# Editing a minibinder against AlbB

The target is AlbB from Streptomyces.

Target sequence: MEHTDRQLPARLREDLVLLTAYLLSTGHGLLHEPAAYAPARAVDAARRTLGLLAEHDGPDRRLDEVRARIDEFFTDPHDGEPLAELLDELCVRMAEVVDAFQEDASPAETQPR

Starting binder sequence: MTHKELIKEAYEFALKDPQFIEFFGRPPKSLEDFEKMVKEAKKTKKYKKAKRKGNGTLQAYFMLFLNQ

Predicted starting complex, target first:
Amino acid sequence: MEHTDRQLPARLREDLVLLTAYLLSTGHGLLHEPAAYAPARAVDAARRTLGLLAEHDGPDRRLDEVRARIDEFFTDPHDGEPLAELLDELCVRMAEVVDAFQEDASPAETQPR
Amino acid sequence: MTHKELIKEAYEFALKDPQFIEFFGRPPKSLEDFEKMVKEAKKTKKYKKAKRKGNGTLQAYFMLFLNQ
Repeated sequence: MEHTDRQLPARLREDLVLLTAYLLSTGHGLLHEPAAYAPARAVDAARRTLGLLAEHDGPDRRLDEVRARIDEFFTDPHDGEPLAELLDELCVRMAEVVDAFQEDASPAETQPR
Repeated sequence: MTHKELIKEAYEFALKDPQFIEFFGRPPKSLEDFEKMVKEAKKTKKYKKAKRKGNGTLQAYFMLFLNQ
């Protein structure tokens, strides 16, 4: 009878705990790692989070494109794009994703503009 | 800061990072040696174990080289 609803599958719970361990270890390491690491570490954490979403929730074109852009930045040491430019692009893309969530799932709320 | 600049920062930090020396066994001898050390370590059982444990400091080195 029961609808499968908001219970976490055991594998997803485990992966979220492992991601949490990674994030806390990252924060601890940043206390004495070069300050320039912090933005790159945040982007890598986002990449890992998007990987979990894809694995457990299935593919999503826009999220997968964000992850692919991050992967491109960290592939082979050649390039000219600074991380700041990547981050500007990724934040715009994520705002678009978040806006789409709110339009689809929000209560009927009229937003002029 | 570009990808190349991040790799250089990581190399210079690895020269004095106790966790790098503990994991890789020695400091890198050059930037090229650093890149080789990190790429080769991805093939090891030690890397697979560290990856599962979510060691964020060591993952800072590995995240710079996502090529397979």

The structures and binding effects below all come from computation, and none has been measured.

## 1. What does H3→Y + N55→S do to the starting binder?

Predicted affinity is essentially unchanged, so the starting design remains the template, the best design so far and the basis for further edits. In the binder's first helix, H3 touches the target's F73, F74, D76 and P77 and hydrogen-bonds to the backbone of F73 and D76. Tyrosine keeps the phenylalanine contacts and bonds to the F74 backbone instead, which may be an even trade. Binder loop residue N55 only grazes the target's S25, and serine finds no lasting partner.

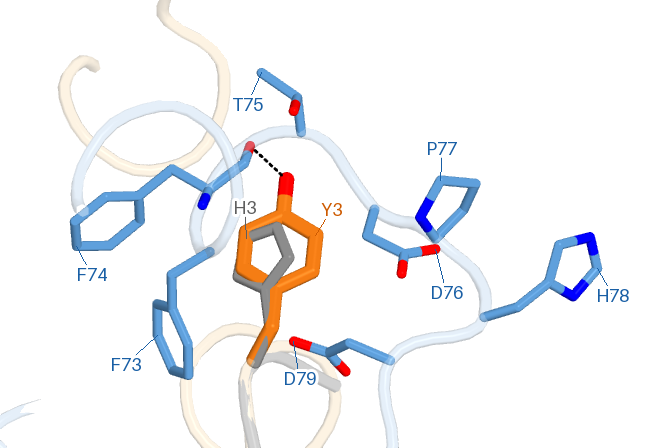
H3→Y beside target residues F73 to D79, with the old side chain gray, the new one orange and the target's residues blue. Each close-up shows one of several predicted models, with close polar atoms joined by dashes; the text follows the consensus of the predictions, so the two can differ.

## 2. How does K53→R + F65→E compare with the template?

The variant performs about equally in silico and is set aside. Binder position 53, in the fourth helix, goes from brushing the target's A21 to brushing L18. Loop position 65 skims the target's F74 as either residue. Such marginal contact probably explains why even replacing an aromatic ring with an acid matters little.

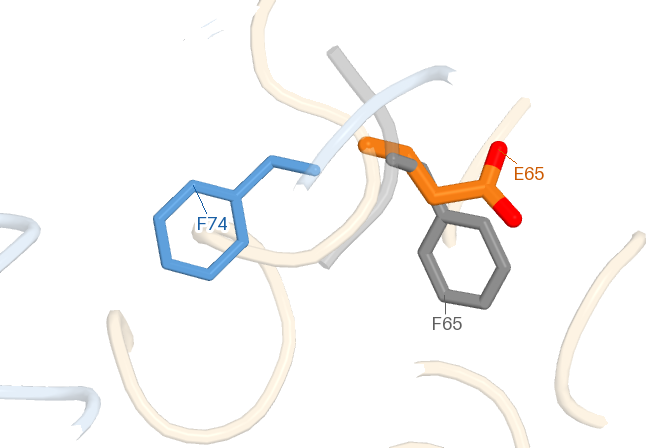
F65→E beside the target's F74.

## 3. What is the effect of T57→S?

Predicted affinity holds steady, and the template stays. T57, in the binder's fifth helix, hydrogen-bonds to the target's E33. Serine keeps the hydroxyl but loses that bond, making only faint contact with target residues S25, E33 and R41. The bond seems dispensable, or is offset by gains elsewhere, such as a backbone hydrogen bond from binder A10 to target Y37.

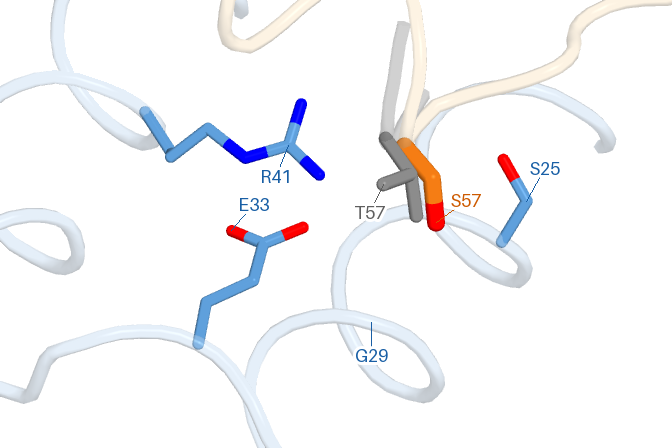
T57→S among the target's S25, G29, E33 and R41.

## 4. What follows from H3→R + M63→F?

Predicted affinity increases, and this variant becomes the template. R3 retains contact with the target's F73 and F74, reaches T75 and D79, hydrogen-bonds to the F74 backbone and forms a salt bridge with D76. Arginine's long stem and positive tip suit a patch where rings lie beside acids.

In the binder's fifth helix, M63 rests against the target's A40, R41 and D44. Phenylalanine keeps these neighbors and adds the ring of target F74. Either edit could account for the gain, or both.

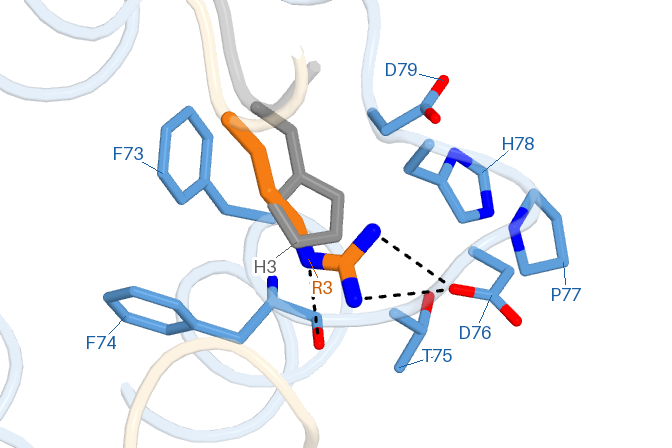
H3→R beside the target's F73, F74, T75, D76, P77, H78 and D79.

## 5. How does the binder respond to F63→V?

It is predicted to bind worse, so F63 stays. Valine still meets the target's D44 and F74 but no longer reaches A40 or R41, and the salt bridges from binder R3 and K39 to target D76 disappear. Both residues are hydrophobic, which suggests that the short, branched valine leaves the site underfilled.

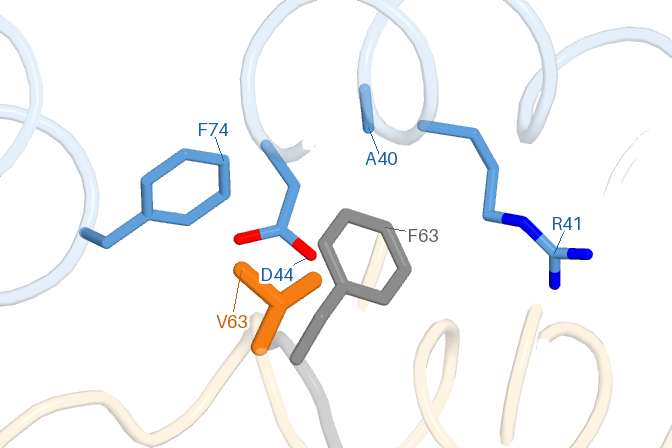
F63→V among the target's A40, R41, D44 and F74.

## 6. What does G56→A + Q59→M change?

The modelled interface is about as good as before, and neither edit is kept. Both lie in the binder's fifth helix. Alanine preserves G56's backbone hydrogen bonds to the target's S25 and R41, while adding contact with Y22, S25 and T26. Methionine leans on target Y22 much as Q59 does. Hydrogen bonds lost elsewhere, including that from binder G54 to target S25, may cancel the extra packing.

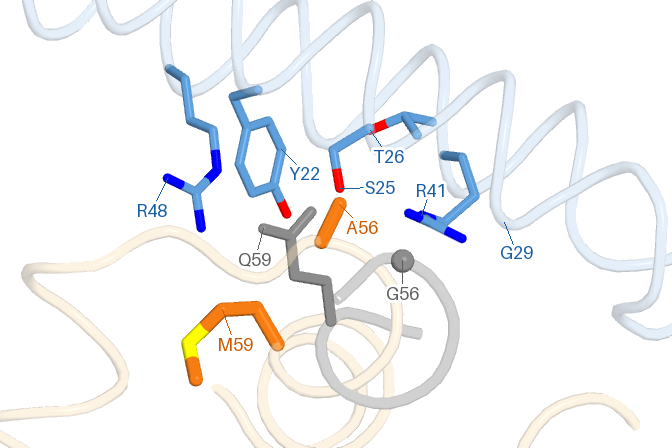
G56→A + Q59→M near the target's Y22, S25, T26, G29, R41 and R48.

## 7. What happens with L64→F?

The modelled interface deteriorates sharply, and the template keeps leucine. L64, just past the binder's fifth helix, sits against the target's F74. With phenylalanine, the binder cannot be placed reliably, so there are no new contacts to interpret. A larger, stiffer side chain may fit poorly where leucine adapts.

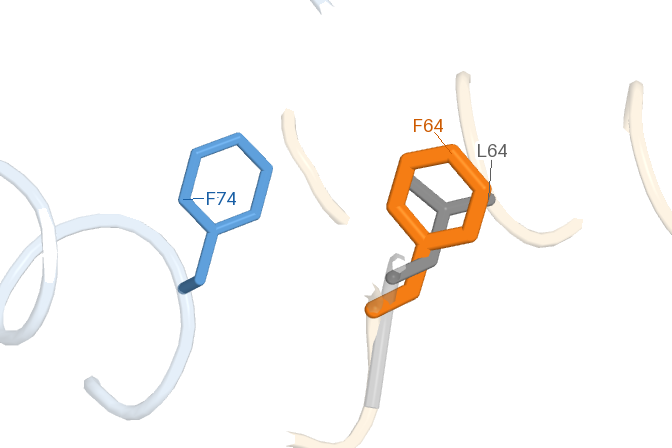
L64→F beside the target's F74.

## 8. How does M1→F + R3→W fare?

It underperforms badly in silico and is dropped. In the template, the binder's terminal M1 touches target A36 and pairs backbones with L83, while R3 supplies polar bonds around target F74 and D76. The variant yields no trustworthy arrangement of the complex. Added bulk or the missing positive charge could be responsible, but the two edits cannot be separated.

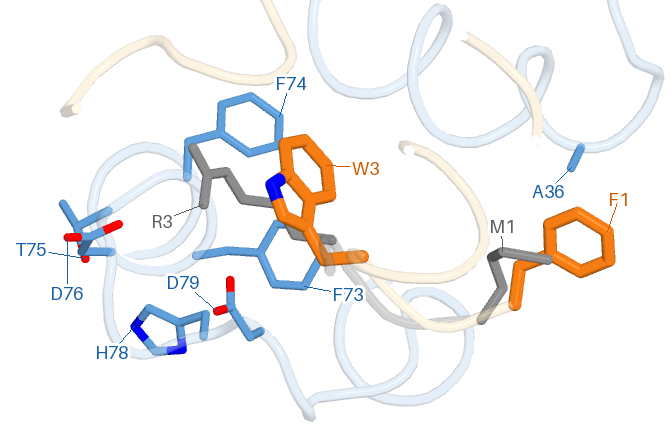
M1→F + R3→W near the target's A36, F73, F74, T75, D76, H78 and D79.

## 9. What comes of F63→W?

Predicted affinity is lower, and F63 is retained. Phenylalanine lies among the target's A40, R41, D44 and F74, whereas the tryptophan variant's position on the target is too uncertain to read. Together with the valine result, this suggests a site with a preferred size, which valine underfills and tryptophan exceeds.

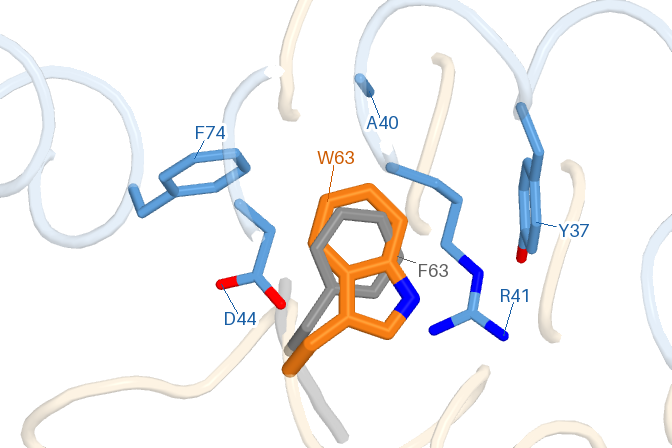
F63→W among the target's Y37, A40, R41, D44 and F74.

## 10. What does A60→D do?

Predicted affinity decreases, leaving the template as it is. A60, in the binder's fifth helix, nestles against the target's Y37 and R41. Aspartate forms a salt bridge with R41 but also brings its negative charge close to target E33. That repulsion, with the cost of stripping water from a carboxylate, probably outweighs the bridge.

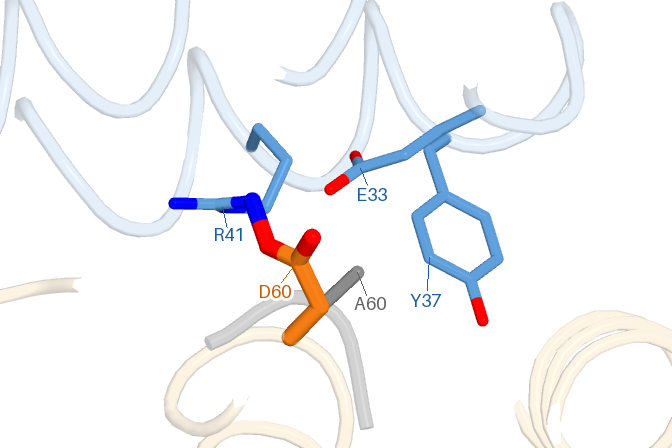
A60→D among the target's E33, Y37 and R41.

## 11. What is the result of E9→K + N55→D?

The variant outperforms the template in silico and replaces it. In the binder's first helix, E9 hardly reaches the target's P34 and Y37, whereas lysine lies against A36. Binder loop position 55 stays peripheral, with aspartate only skirting target Y22 and S25.

Target Y37 also changes partners: it gains packing with binder L6 and F63, loses it with A60, and shifts a hydrogen bond from the A10 backbone to that of A60. This rearrangement may help, as may lysine's charge near an acidic target, but neither edit can be credited alone.

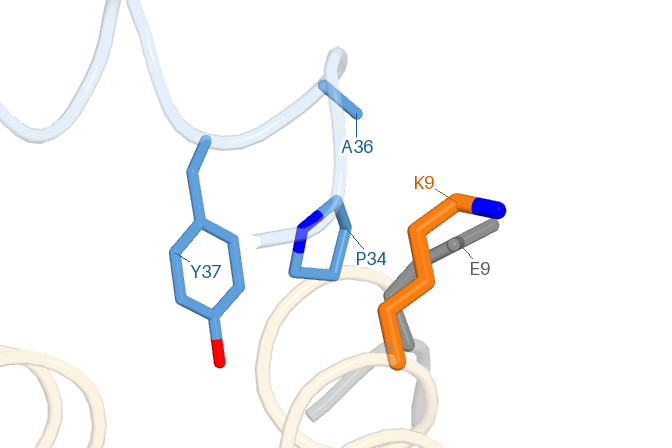
E9→K near the target's P34, A36 and Y37.

## 12. Where does A10→G lead?

The modelled interface improves, and the variant is the new template. A10, in the binder's first helix, presses its methyl group against the target's Y37. With glycine, the binder backbone hydrogen-bonds to Y37 at both G10 and L6, while the bond from A60 is lost. Glycine usually costs helix stability, but here removing the side chain plausibly lets the tyrosine settle closer to the helix.

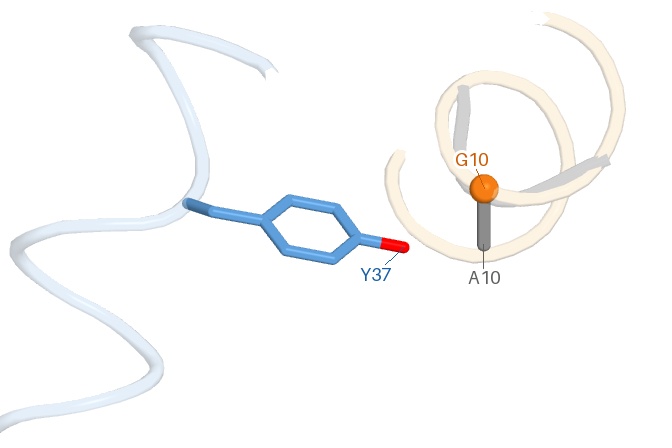
A10→G beside the target's Y37.

## 13. How does R3→D + Q59→I perform?

Predicted affinity is far lower, and both edits are discarded. In this template, binder R3 contacts the target's F73 and F74 and bonds to the F74 backbone, although its D76 salt bridge is no longer seen. Binder Q59 touches target Y22 and hydrogen-bonds to R48.

No dependable model of the variant complex emerges. Aspartate would put a negative charge near target D76 and D79, and isoleucine's side chain cannot hydrogen-bond, so either edit could be at fault.

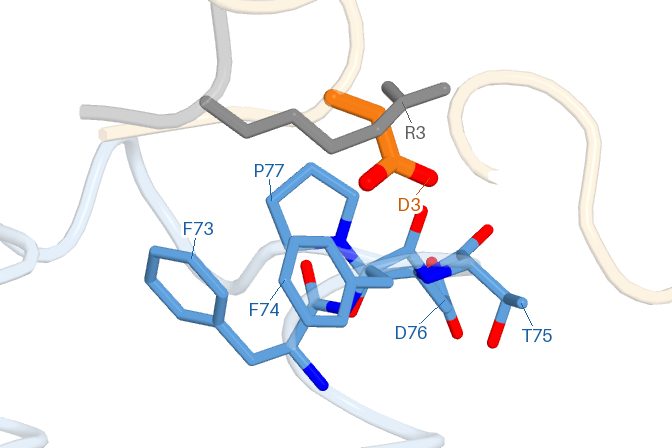
R3→D beside the target's F73, F74, T75, D76 and P77.

## 14. What effect does T2→Q + L66→Q have?

The variant is predicted to bind worse and is not carried forward. Near the binder's N-terminus, T2 touches the target's G80 and E81. Glutamine adds a hydrogen bond to the G80 backbone but lets go of E81. In the binder's tail, L66 lies among target R47, D71, F74 and T75. Glutamine there bonds to target D44 but loses D71 and T75. The new polar bonds apparently fail to repay the lost packing, though each edit's share is unknown.

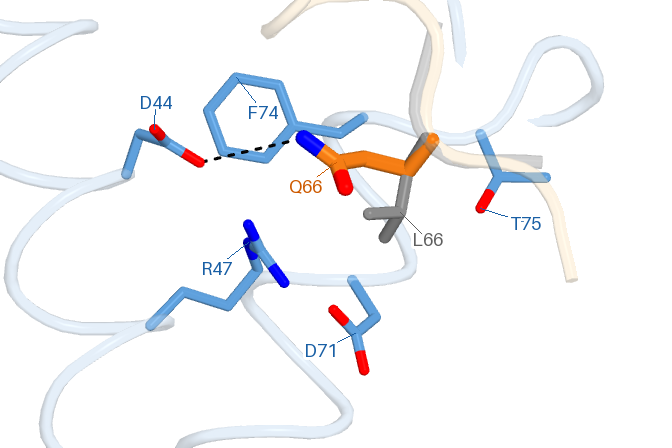
L66→Q among the target's D44, R47, D71, F74 and T75.

## 15. What happens with R3→L?

Predicted affinity decreases, so R3 stays. Leucine keeps contact with the target's F73 and F74 and adds P77, but cannot supply arginine's hydrogen bond to the F74 backbone. Binder L64 also loses touch with target F74. As a lone edit, this suggests that hydrophobic contact is not enough at position 3, consistent with the backbone bonds that histidine and tyrosine also make.

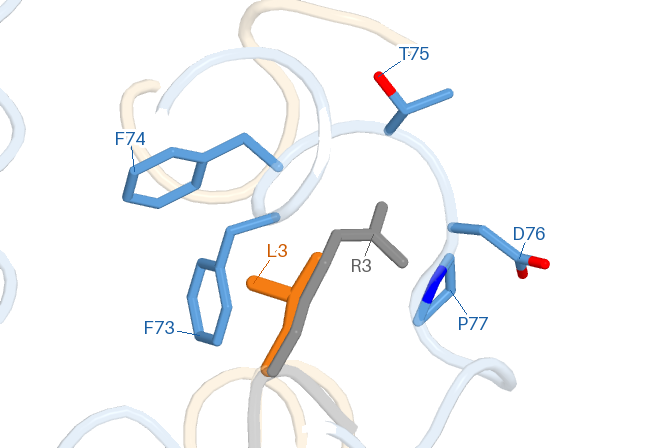
R3→L beside the target's F73, F74, T75, D76 and P77.

## 16. What does R52→F + L66→P do to the complex?

The modelled interface deteriorates greatly, and the template is unchanged. The binder shifts on the target. R52, in the binder's fourth helix, only grazes target L18, whereas F52 meets D15, R48, G51, L52 and E55. Binder position 66 leaves the target's R47, D71, F74 and T75 for S25, and binder R3 loses its bond to the F74 backbone. Proline may distort the tail, or phenylalanine may favor another placement; the edits are not tested apart.

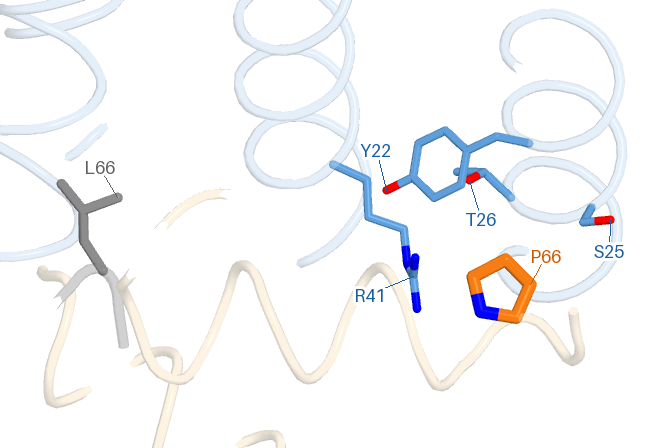
L66→P, with the old binder laid onto the new pose, near the target's Y22, S25, T26 and R41.

## 17. How does L64→F behave on the present template?

This variant underperforms in silico, and leucine stays. Binder L64 now touches both Y37 and F74 of the target, while phenylalanine keeps only F74. Binder L6 also loses target F73, and binder L66 loses target D71. The penalty is milder than in variant 7, but again suggests that the ring fits poorly, here unsettling its neighbors.

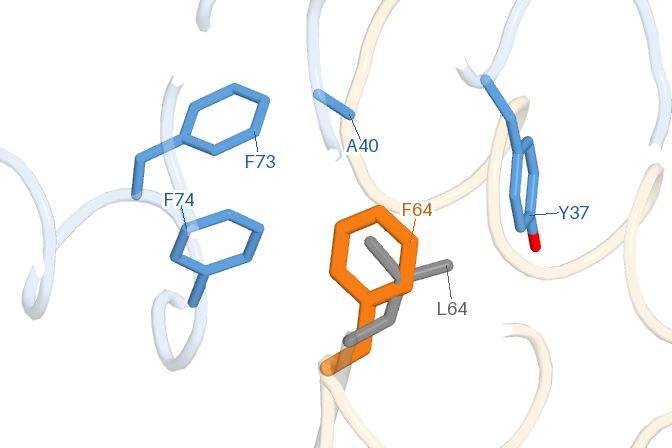
L64→F among the target's Y37, A40, F73 and F74.

## What AlbB wants from a binder

The best design is variant 12, carrying H3→R + E9→K + A10→G + N55→D + M63→F. It is predicted to bind far better than the starting design, and its interface is modelled with confidence.

Final binder sequence: MTRKELIKKGYEFALKDPQFIEFFGRPPKSLEDFEKMVKEAKKTKKYKKAKRKGDGTLQAYFFLFLNQ

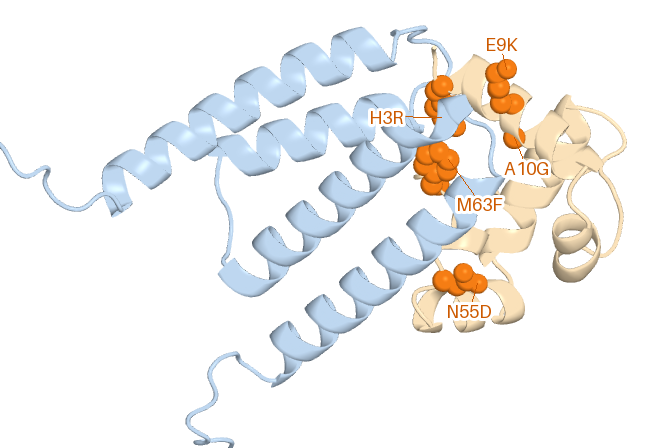
The final complex, with the target pale blue, the binder pale orange and side chains that differ from the start as orange spheres.

The predictions favor closely fitted hydrophobic side chains around the target's Y37 and F74: phenylalanine at binder position 63 and leucine at 64, supported by binder L6 and L66. They favor glycine at position 10, leaving the backbone open to target Y37, and at position 3 a residue such as arginine that can both lie against target F73 and F74 and hydrogen-bond to the backbone there. K9 and D55 are favored as a pair. Binder G54, G56 and Q59 add hydrogen bonds around the target's Y22, S25, R41 and R48, while binder positions 53, 57 and 65 tolerate the changes tried.

The predictions disfavor valine or tryptophan at binder position 63, phenylalanine at 64, leucine at 3 and aspartate at 60, beside the target's E33. On the weaker evidence of paired edits, they also argue against aspartate or tryptophan at position 3 and glutamine or proline at 66.